Student: The target is a bacterial response regulator, or possibly one domain of it: MKSYKILVADDETSIRTMLEMILSADGHEVISVSDGRETLEYLKNNTPDAILLDVRMPDISGLEICSRVKRVSRLKNVPVILLTAMDDQQTQREAKLARADGIIYKPLSGKNLRTRVRSIIEGTAQGFEPEP

The starting binder is an antibody Fv: VH: QVQLQESGGGLVQPRGSLKLSCAASGFTFSDYYMNWVRQAPGKGLEWVARIRTKSKGYATYYADSVRDRFTISRDDSQSMLYLQMNNLKTEDTGIYYCVRTGGSGAFDYWGQGTTLTVSS VL: DIQLTQSPSSLAVSAGEKVTMNCKSSQNITLEFLNMGFLAWYRQKPGQSPKLLIYWTDTRYSGVPDRFTGSGSGTDFTLTISSVQAEDLAVYYCKQSFNGYTFGGGTKLEIK

Co-folded model of the target and the binder:
């Protein structure tokens, strides 16, 4: 199984700890940050293999970061997977407009998370549900 | 409908104290950094104080002009923001706005303001 | 501290004319790899609270008409109103959020 360097951004310590545990157990190198500014500081000089990005961060939302990352030549092809508790059509539309590669809904599940993250990174599954 | 409603303004003598309140509704208050911004009569805007969320330890930040005199605080269970103002000076006179930092990092919602007058 | 200098301090134009106003930062507030600055623009109509117009230099806030355009990088930023309307009578403030929060002194726009 291929190992990836994954940036994880979420403002809740329990969520960051869970993501570190689950993704490290799948063999990935996990870099975790706790807000939007820390996310941008890491991305200034680093290119991860994927980004898991919380939508609702108090300083800079994950949607804003995703949109901007996708306009940068070095970063635009890095998969960005948004994390959110809001399972509605408006959130999915905003994520697609920001050019995210997929969404994962909270609460997180270890089995589902590892498989879905890997599938989205490797391009073997759709990152979004079809619209009704 | 995001709403921010300030209260507690009034007339105070120099070196007096006053506590401002801001009631928030229409959004999950505990998810957002909150600020106070003031505007002296006929003057521009001045940021006064910020308080972060619980995940950042409720860290507080102040403009130099109010440091050690003003205290920002919040009550997430009641969706309330506060500004305790001590040792007031005439230059503290103005309209005080309760302000939310949005996901853009900008101030996306402002209350209507409450007026503080510091005069002898 | 990061200082913001706005120019001009005031101006008057006729409805339908184009307006450009400037905001200059005392230091770089742009993350170059994203090609955008930590600068926002606010409009304060007479007797009202300020309202957000533009954030991250050039991104319009929801509901803001497309006649408002932000641009700039590094230390130099502009707000352009392509065809001024009567309701645009206001004071316009820039604000940086790169390190702390600082407002410019404002530009007052009057409609002849």
């Amino acid at each position: 199984m291929k190992s990836y360097k994954i940036l994880v951004a979420d403002d809740e310590t329990s969520i960051r700890t869970m993501l570190e545990m689950i993704l490290s157990a799948d063999g990935h190198e996990v870099i975790s940050v706790s807000d939007g500014r820390e996310t941008l500081e890491y991305l200034k000089n680093n290119t991860p293999d994927a980004i898991l990005l919380d939508v609702r961060m108090p300083d800079i939302s994950g949607l804003e970061i995703c949109s901007r990352v996708k306009r940068v030549s070095r970063l635009k092809n890095v998969p960005v997977i948004l994390l959110t508790a809001m399972d509605d059509q408006q959130t999915q539309r905003e994520a697609k407009l920001a050019r995210a590669d997929g969404i994962i809904y909270k609460p997180l599940s270890g089995k589902n998370l590892r498989t879905r993250v890997r599938s989205i990174i490797e391009g073997t599954a759709q990152g979004f549900e079809p619209e009704p | 409908q995001v709403q921010l409603q300030e209260s507690g303004g009034g007339l105070v003598q120099p070196r007096g104290s006053l506590k401002l309140s801001c009631a928030a509704s229409g959004f999950t208050f505990s998810d957002y950094y909150m600020n106070w911004v003031r505007q002296a009569p006929g003057k521009g805007l001045e940021w006064v104080a910020r308080i972060r969320t619980k995940s950042k330890g409720y860290a507080t930040y102040y403009a130099d002009s109010v440091r050690d005199r003003f205290t920002i605080s919040r009550d997430d269970s009641q969706s309330m923001l506060y500004l305790q103002m001590n040792n007031l000076k005439t230059e503290d006179t103005g309209i005080y706005y309760c302000v939310r930092t949005g996901g853009s990092g900008a101030f996306d919602y402002w209350g209507q303001g409450t007026t503080l007058t510091v005069s002898s | 501290d990061i200082q913001l200098t706005q120019s001009p301090s005031s101006l008057a134009v006729s409805a339908g004319e184009k307006v450009t106003m400037n905001c200059k930062s005392s230091q770089n507030i742009t993350l170059e790899f994203l090609n955008m600055g930590f600068l926002a623009w606010y409009r304060q109509k007479p007797g009202q609270s300020p309202k957000l117009l533009i954030y991250w230099t050039d991104t319009r806030y929801s509901g803001v008409p497309d006649r408002f355009t932000g641009s700039g990088s590094g230390t130099d930023f502009t707000l352009t109103i392509s065809s001024v309307q009567a309701e645009d009578l206001a004071v316009y403030y820039c604000k940086q959020s790169f390190n702390g929060y600082t407002f410019g002194g404002g530009t007052k726009l009057e409609i002849k």

Where do they meet?

Tutor: With each chain numbered sequentially, the heavy chain meets target loop residues including D35, R56, P58, D59 and S61. The light chain covers target helices, where hydrophobic L40, L43 and L75 lie among charged R37, E64 and R68. All structures and effects on binding here are computed, not measured.

Student: Does binding get worse or better with heavy-chain S104R?

Tutor: Much worse, most likely. This CDR-H3 serine only grazes target D59 and E64. Arginine forms a salt bridge with E64, but light-chain Y55 loses its hydrogen bond there, and heavy-chain packing on target P58 and D59 thins. The long side chain may disturb its neighbours.

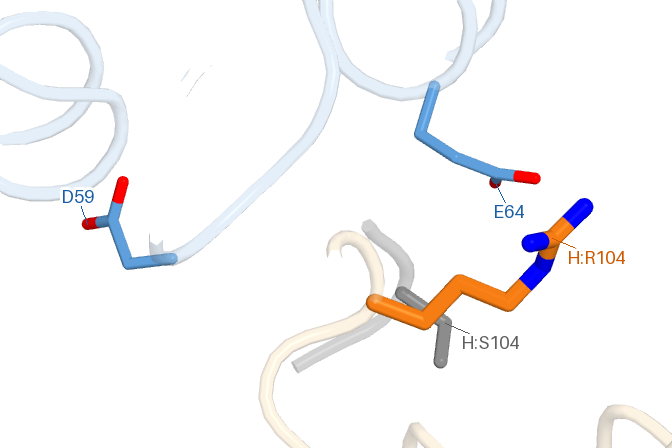
Heavy-chain S104R, with the old side chain gray, the new one orange, and target D59 and E64 blue. In every panel, a dashed line is a polar contact in that particular model; the description keeps to bonds found in a majority of the models.

Student: If we swap in light-chain F98A, does the binder hold on any differently?

Tutor: Yes, it is predicted to hold better, and this becomes the working design. The CDR-L3 position keeps its backbone hydrogen bond to target R37, and light-chain S97 adds another. Removing the ring may let the loop settle closer.

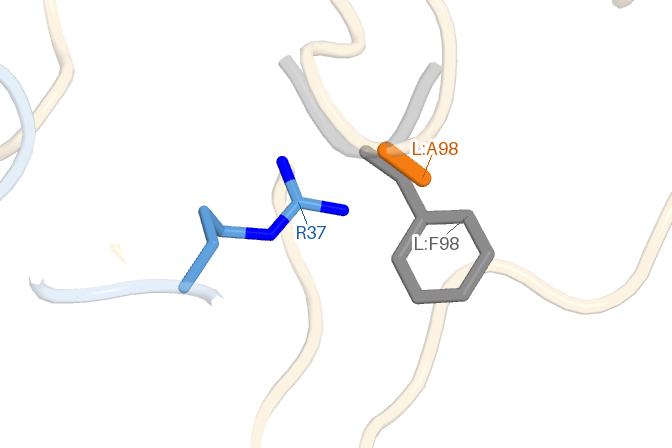
Light-chain F98A beside target R37.

Student: Imagine a mutant with heavy-chain G103R and light-chain F33L and Y55N. How would its affinity compare?

Tutor: Far lower, by prediction. Beforehand, the glycine pairs backbones with target S61, the phenylalanine rests on target L43, K44 and L75, and the tyrosine hydrogen-bonds to target E64. The mutant has no reliable pose, so its contacts and the culprit are unknown.

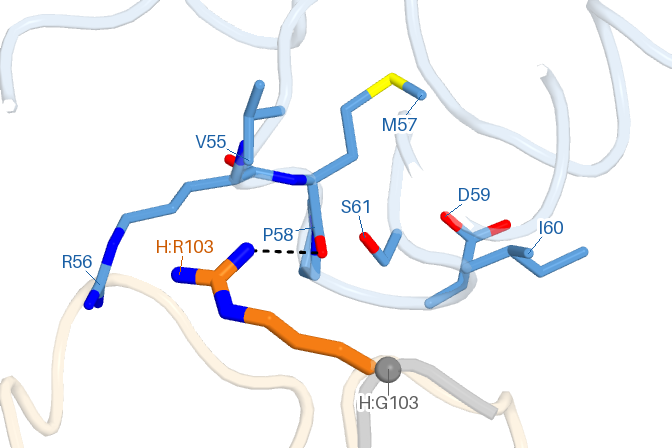
Heavy-chain G103R with the target stretch from V55 to S61.

Student: Is binding worse or better with heavy-chain Y33W and G102N plus light-chain W56M?

Tutor: Worse, most likely. Both heavy-chain positions keep their contacts. In CDR-L2, methionine trades the ring's packing against target I60 and R68 for E64 contact and a backbone bond to R68. Despite gains elsewhere, light-chain Y55 loses its bond to target E64, among other losses. No single substitution can be blamed.

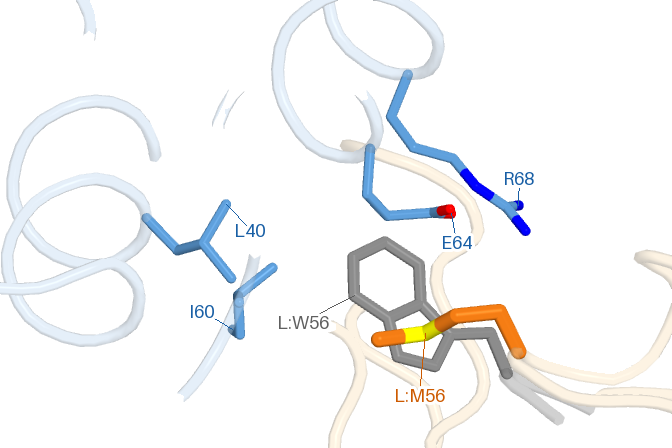
Light-chain W56M with target L40, I60, E64 and R68.

Student: Does light-chain L31N change the hold?

Tutor: Yes, it is predicted to lose much of its hold. This CDR-L1 leucine lies against target L40, and the mutant cannot be placed with confidence. A polar amide probably suits that greasy spot poorly.

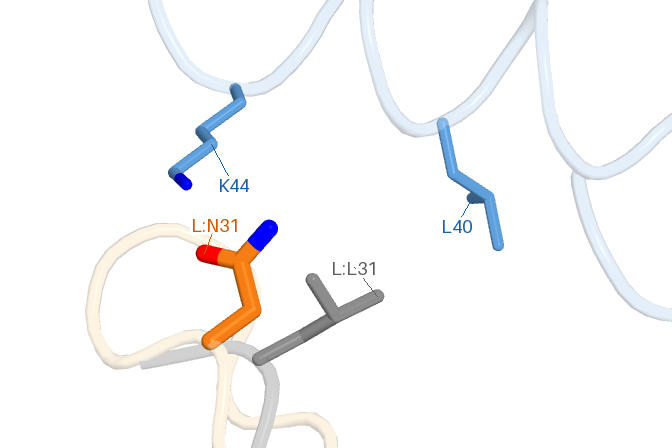
Light-chain L31N near target L40 and K44.

Student: Suppose only light-chain F38W differs from the working design. How does affinity compare?

Tutor: Predicted affinity is higher, so the substitution is kept. Phenylalanine reaches only target R37, while tryptophan also covers L40 and I60. The broader hydrophobic contact seems to outweigh a lost salt bridge between heavy-chain K56 and target E38.

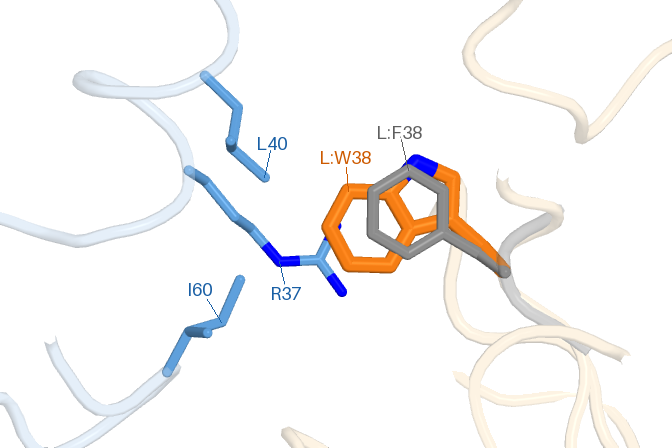
Light-chain F38W with target R37, L40 and I60.

Student: Do heavy-chain Y32D and G103S with light-chain L31F make binding worse or better?

Tutor: Far worse, most likely. The aspartate, like the tyrosine, only skims target R56. Serine keeps the backbone bond to target S61, and phenylalanine extends from target L40 to E41 and K44. Light-chain A98 loses its bond to target R37, but the contacts hardly explain so large a drop.

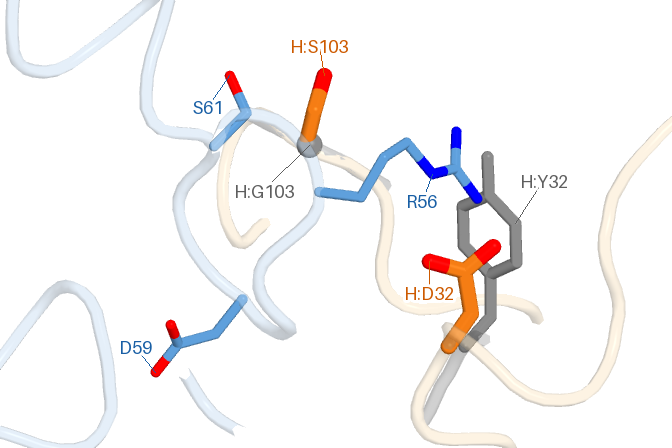
Heavy-chain G103S and Y32D with target R56, D59 and S61.

Student: With light-chain N35E, does it hold on any differently?

Tutor: Not really; the prediction is about the same, and the working design stays. A glancing contact with target R68 becomes a backbone hydrogen bond, while light-chain A98 loses its bond to target R37. The new charge forms no salt bridge.

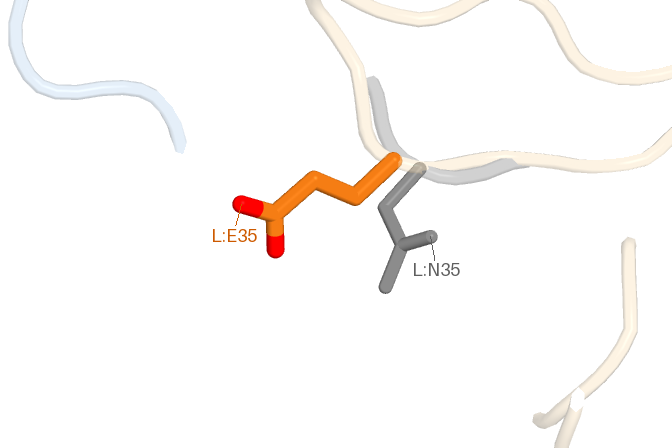
Light-chain N35E, with no target residue close enough to draw.

Student: Picture heavy-chain D31N with light-chain F33I and Y55E. How does affinity compare?

Tutor: It is expected to be far lower, and no dependable pose emerges. The mutant removes the charge that pairs with target R56, takes the ring off target L43 and L75, and puts an acid near target E64. Any of these could hurt.

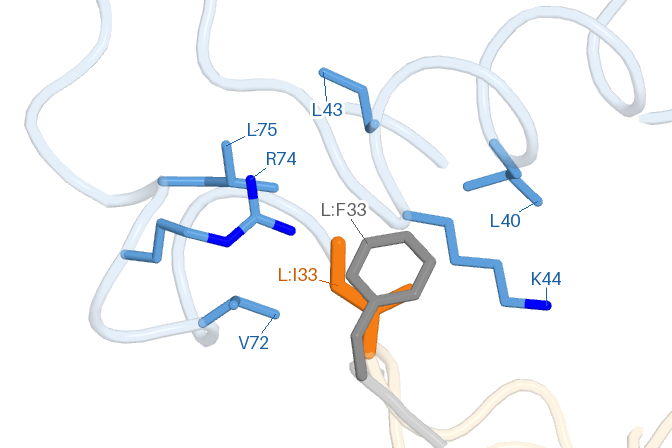
Light-chain F33I with target residues including L43, K44 and L75.

Student: Is binding worse or better with heavy-chain S55N and S104Y plus light-chain F33Y?

Tutor: Much worse, most likely. Asparagine bonds to the backbone of target D11 but drops serine's packing there. The light-chain tyrosine adds a bond to the backbone of target L40. Heavy-chain Y104 engages target D59, I60 and E64, yet heavy-chain G103 loses its bond to target S61, and packing on P58 and D59 thins. Bulk at heavy-chain 104 is again a suspect, though not isolated here.

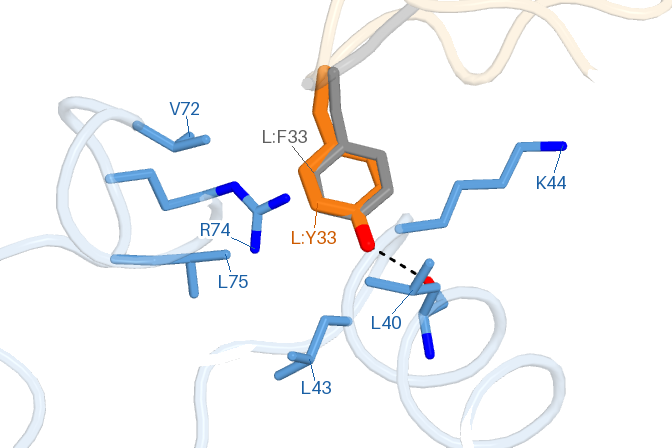
Light-chain F33Y with target residues including L40, L43, K44 and L75.

Student: If we swap in heavy-chain T101N and light-chain W38F and A98Y, does the hold change?

Tutor: Yes, the modelled hold is far weaker. The heavy-chain position is marginal either way. Phenylalanine gives up target L40 and I60, and with a ring back at light-chain 98, neighbouring S97 loses its bond to target R37. Both earlier gains appear undone.

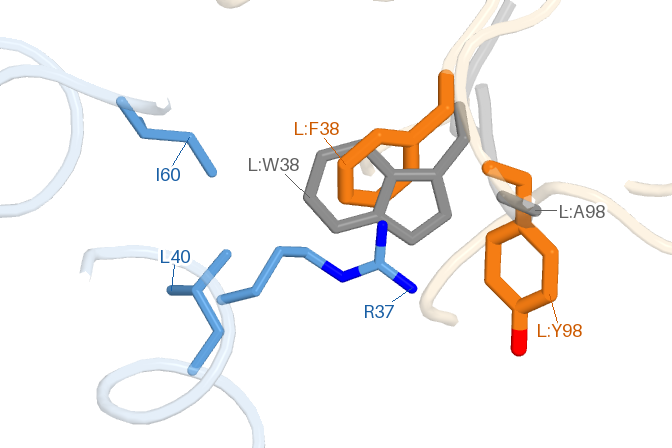
Light-chain W38F and A98Y with target R37, L40 and I60.

Student: Imagine heavy-chain S55T with light-chain F33Y and N35E. How would affinity compare?

Tutor: Higher, by prediction, and all three join the working design. In CDR-H2, threonine keeps serine's contacts with target D11 and also reaches E12. Tyrosine preserves the ring's packing and hydrogen-bonds to the backbone of target L40. Glutamate repeats the trade of a bond at target R37 for one at R68. Since that was neutral alone, the other two may supply the gain.

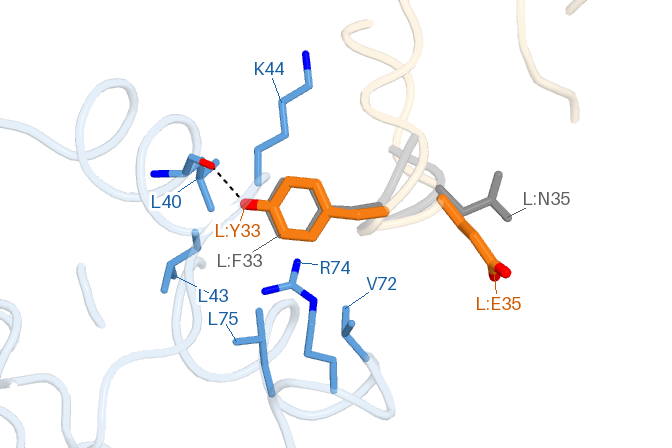
Light-chain F33Y and N35E with target residues including L40, L43, K44 and L75.

Student: Does binding get worse or better with light-chain S97H?

Tutor: Most likely neither, so serine stays. Both residues bond to target R37 through the backbone, which may make the side chain less important. Extra backbone bonds from light-chain L34 and A98 bring no clear benefit.

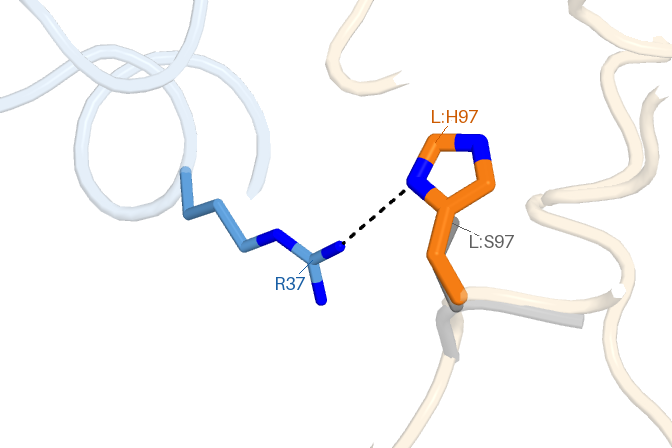
Light-chain S97H beside target R37.

Student: Does it hold differently with heavy-chain G105S and light-chain T57S and T59V?

Tutor: Not really; the computed hold is similar, and none is kept. Heavy-chain S105 hydrogen-bonds to target D59, which glycine now only brushes, while valine forfeits threonine's bond to target R68. These may offset each other. Light-chain 57 makes no lasting contact in either form.

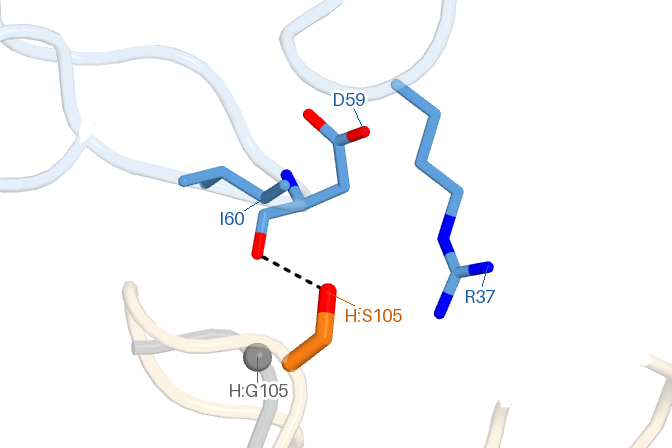
Heavy-chain G105S with target R37, D59 and I60.

Student: How would affinity compare if only light-chain Y101T differed?

Tutor: Predicted affinity is roughly unchanged, and tyrosine stays. Neither residue at this CDR-L3 position steadily touches the target, which probably explains the indifference.

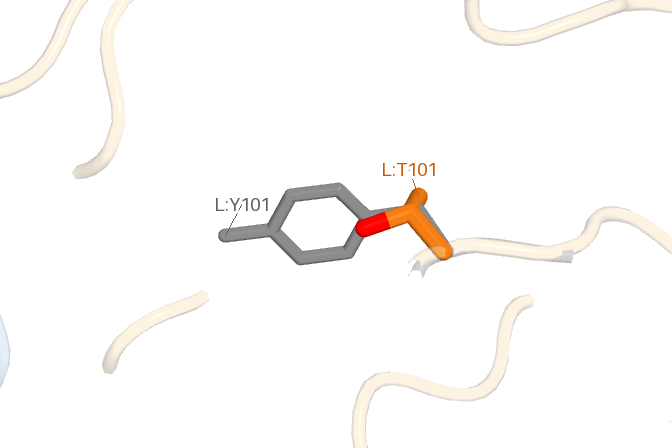
Light-chain Y101T, with no target residue near enough to show.

Student: Which design is best overall?

Tutor: The one carrying heavy-chain S55T and light-chain F33Y, N35E, F38W and F98A. Its interface is modelled with confidence, and it is predicted to bind far better than the start: VH: QVQLQESGGGLVQPRGSLKLSCAASGFTFSDYYMNWVRQAPGKGLEWVARIRTKTKGYATYYADSVRDRFTISRDDSQSMLYLQMNNLKTEDTGIYYCVRTGGSGAFDYWGQGTTLTVSS VL: DIQLTQSPSSLAVSAGEKVTMNCKSSQNITLEYLEMGWLAWYRQKPGQSPKLLIYWTDTRYSGVPDRFTGSGSGTDFTLTISSVQAEDLAVYYCKQSANGYTFGGGTKLEIK

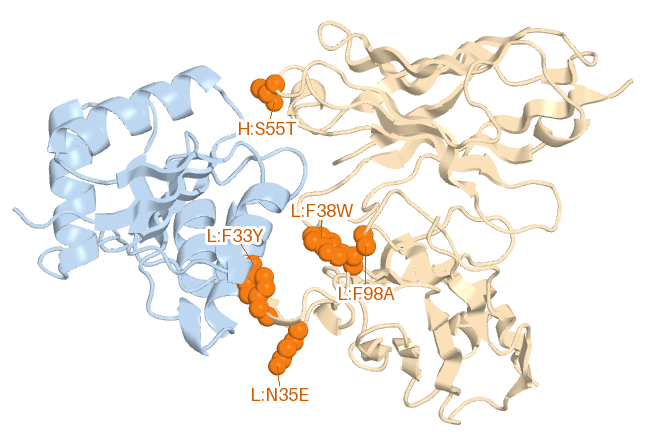
The final complex, with the target pale blue, the binder pale orange, and side chains that differ from the start as orange spheres.

Student: What does this target want from a binder?

Tutor: The predictions favor hydrophobic CDR-L1 side chains around target L40: leucine at light-chain 31, an aromatic ring at 33 and tryptophan at 38. They also favor small alanine at light-chain 98, where the loop's backbone meets target R37. The best design retains light-chain Y55, W56 and D58 around target E64 and R68, heavy-chain D31 paired with target R56, and heavy-chain G103 against target S61, and it places heavy-chain T55 on target D11, though none of these is tested alone.

The predictions argue against a polar residue at light-chain 31, a ring at light-chain 98 and bulk at heavy-chain 104, where new contacts appear to come at the expense of existing ones.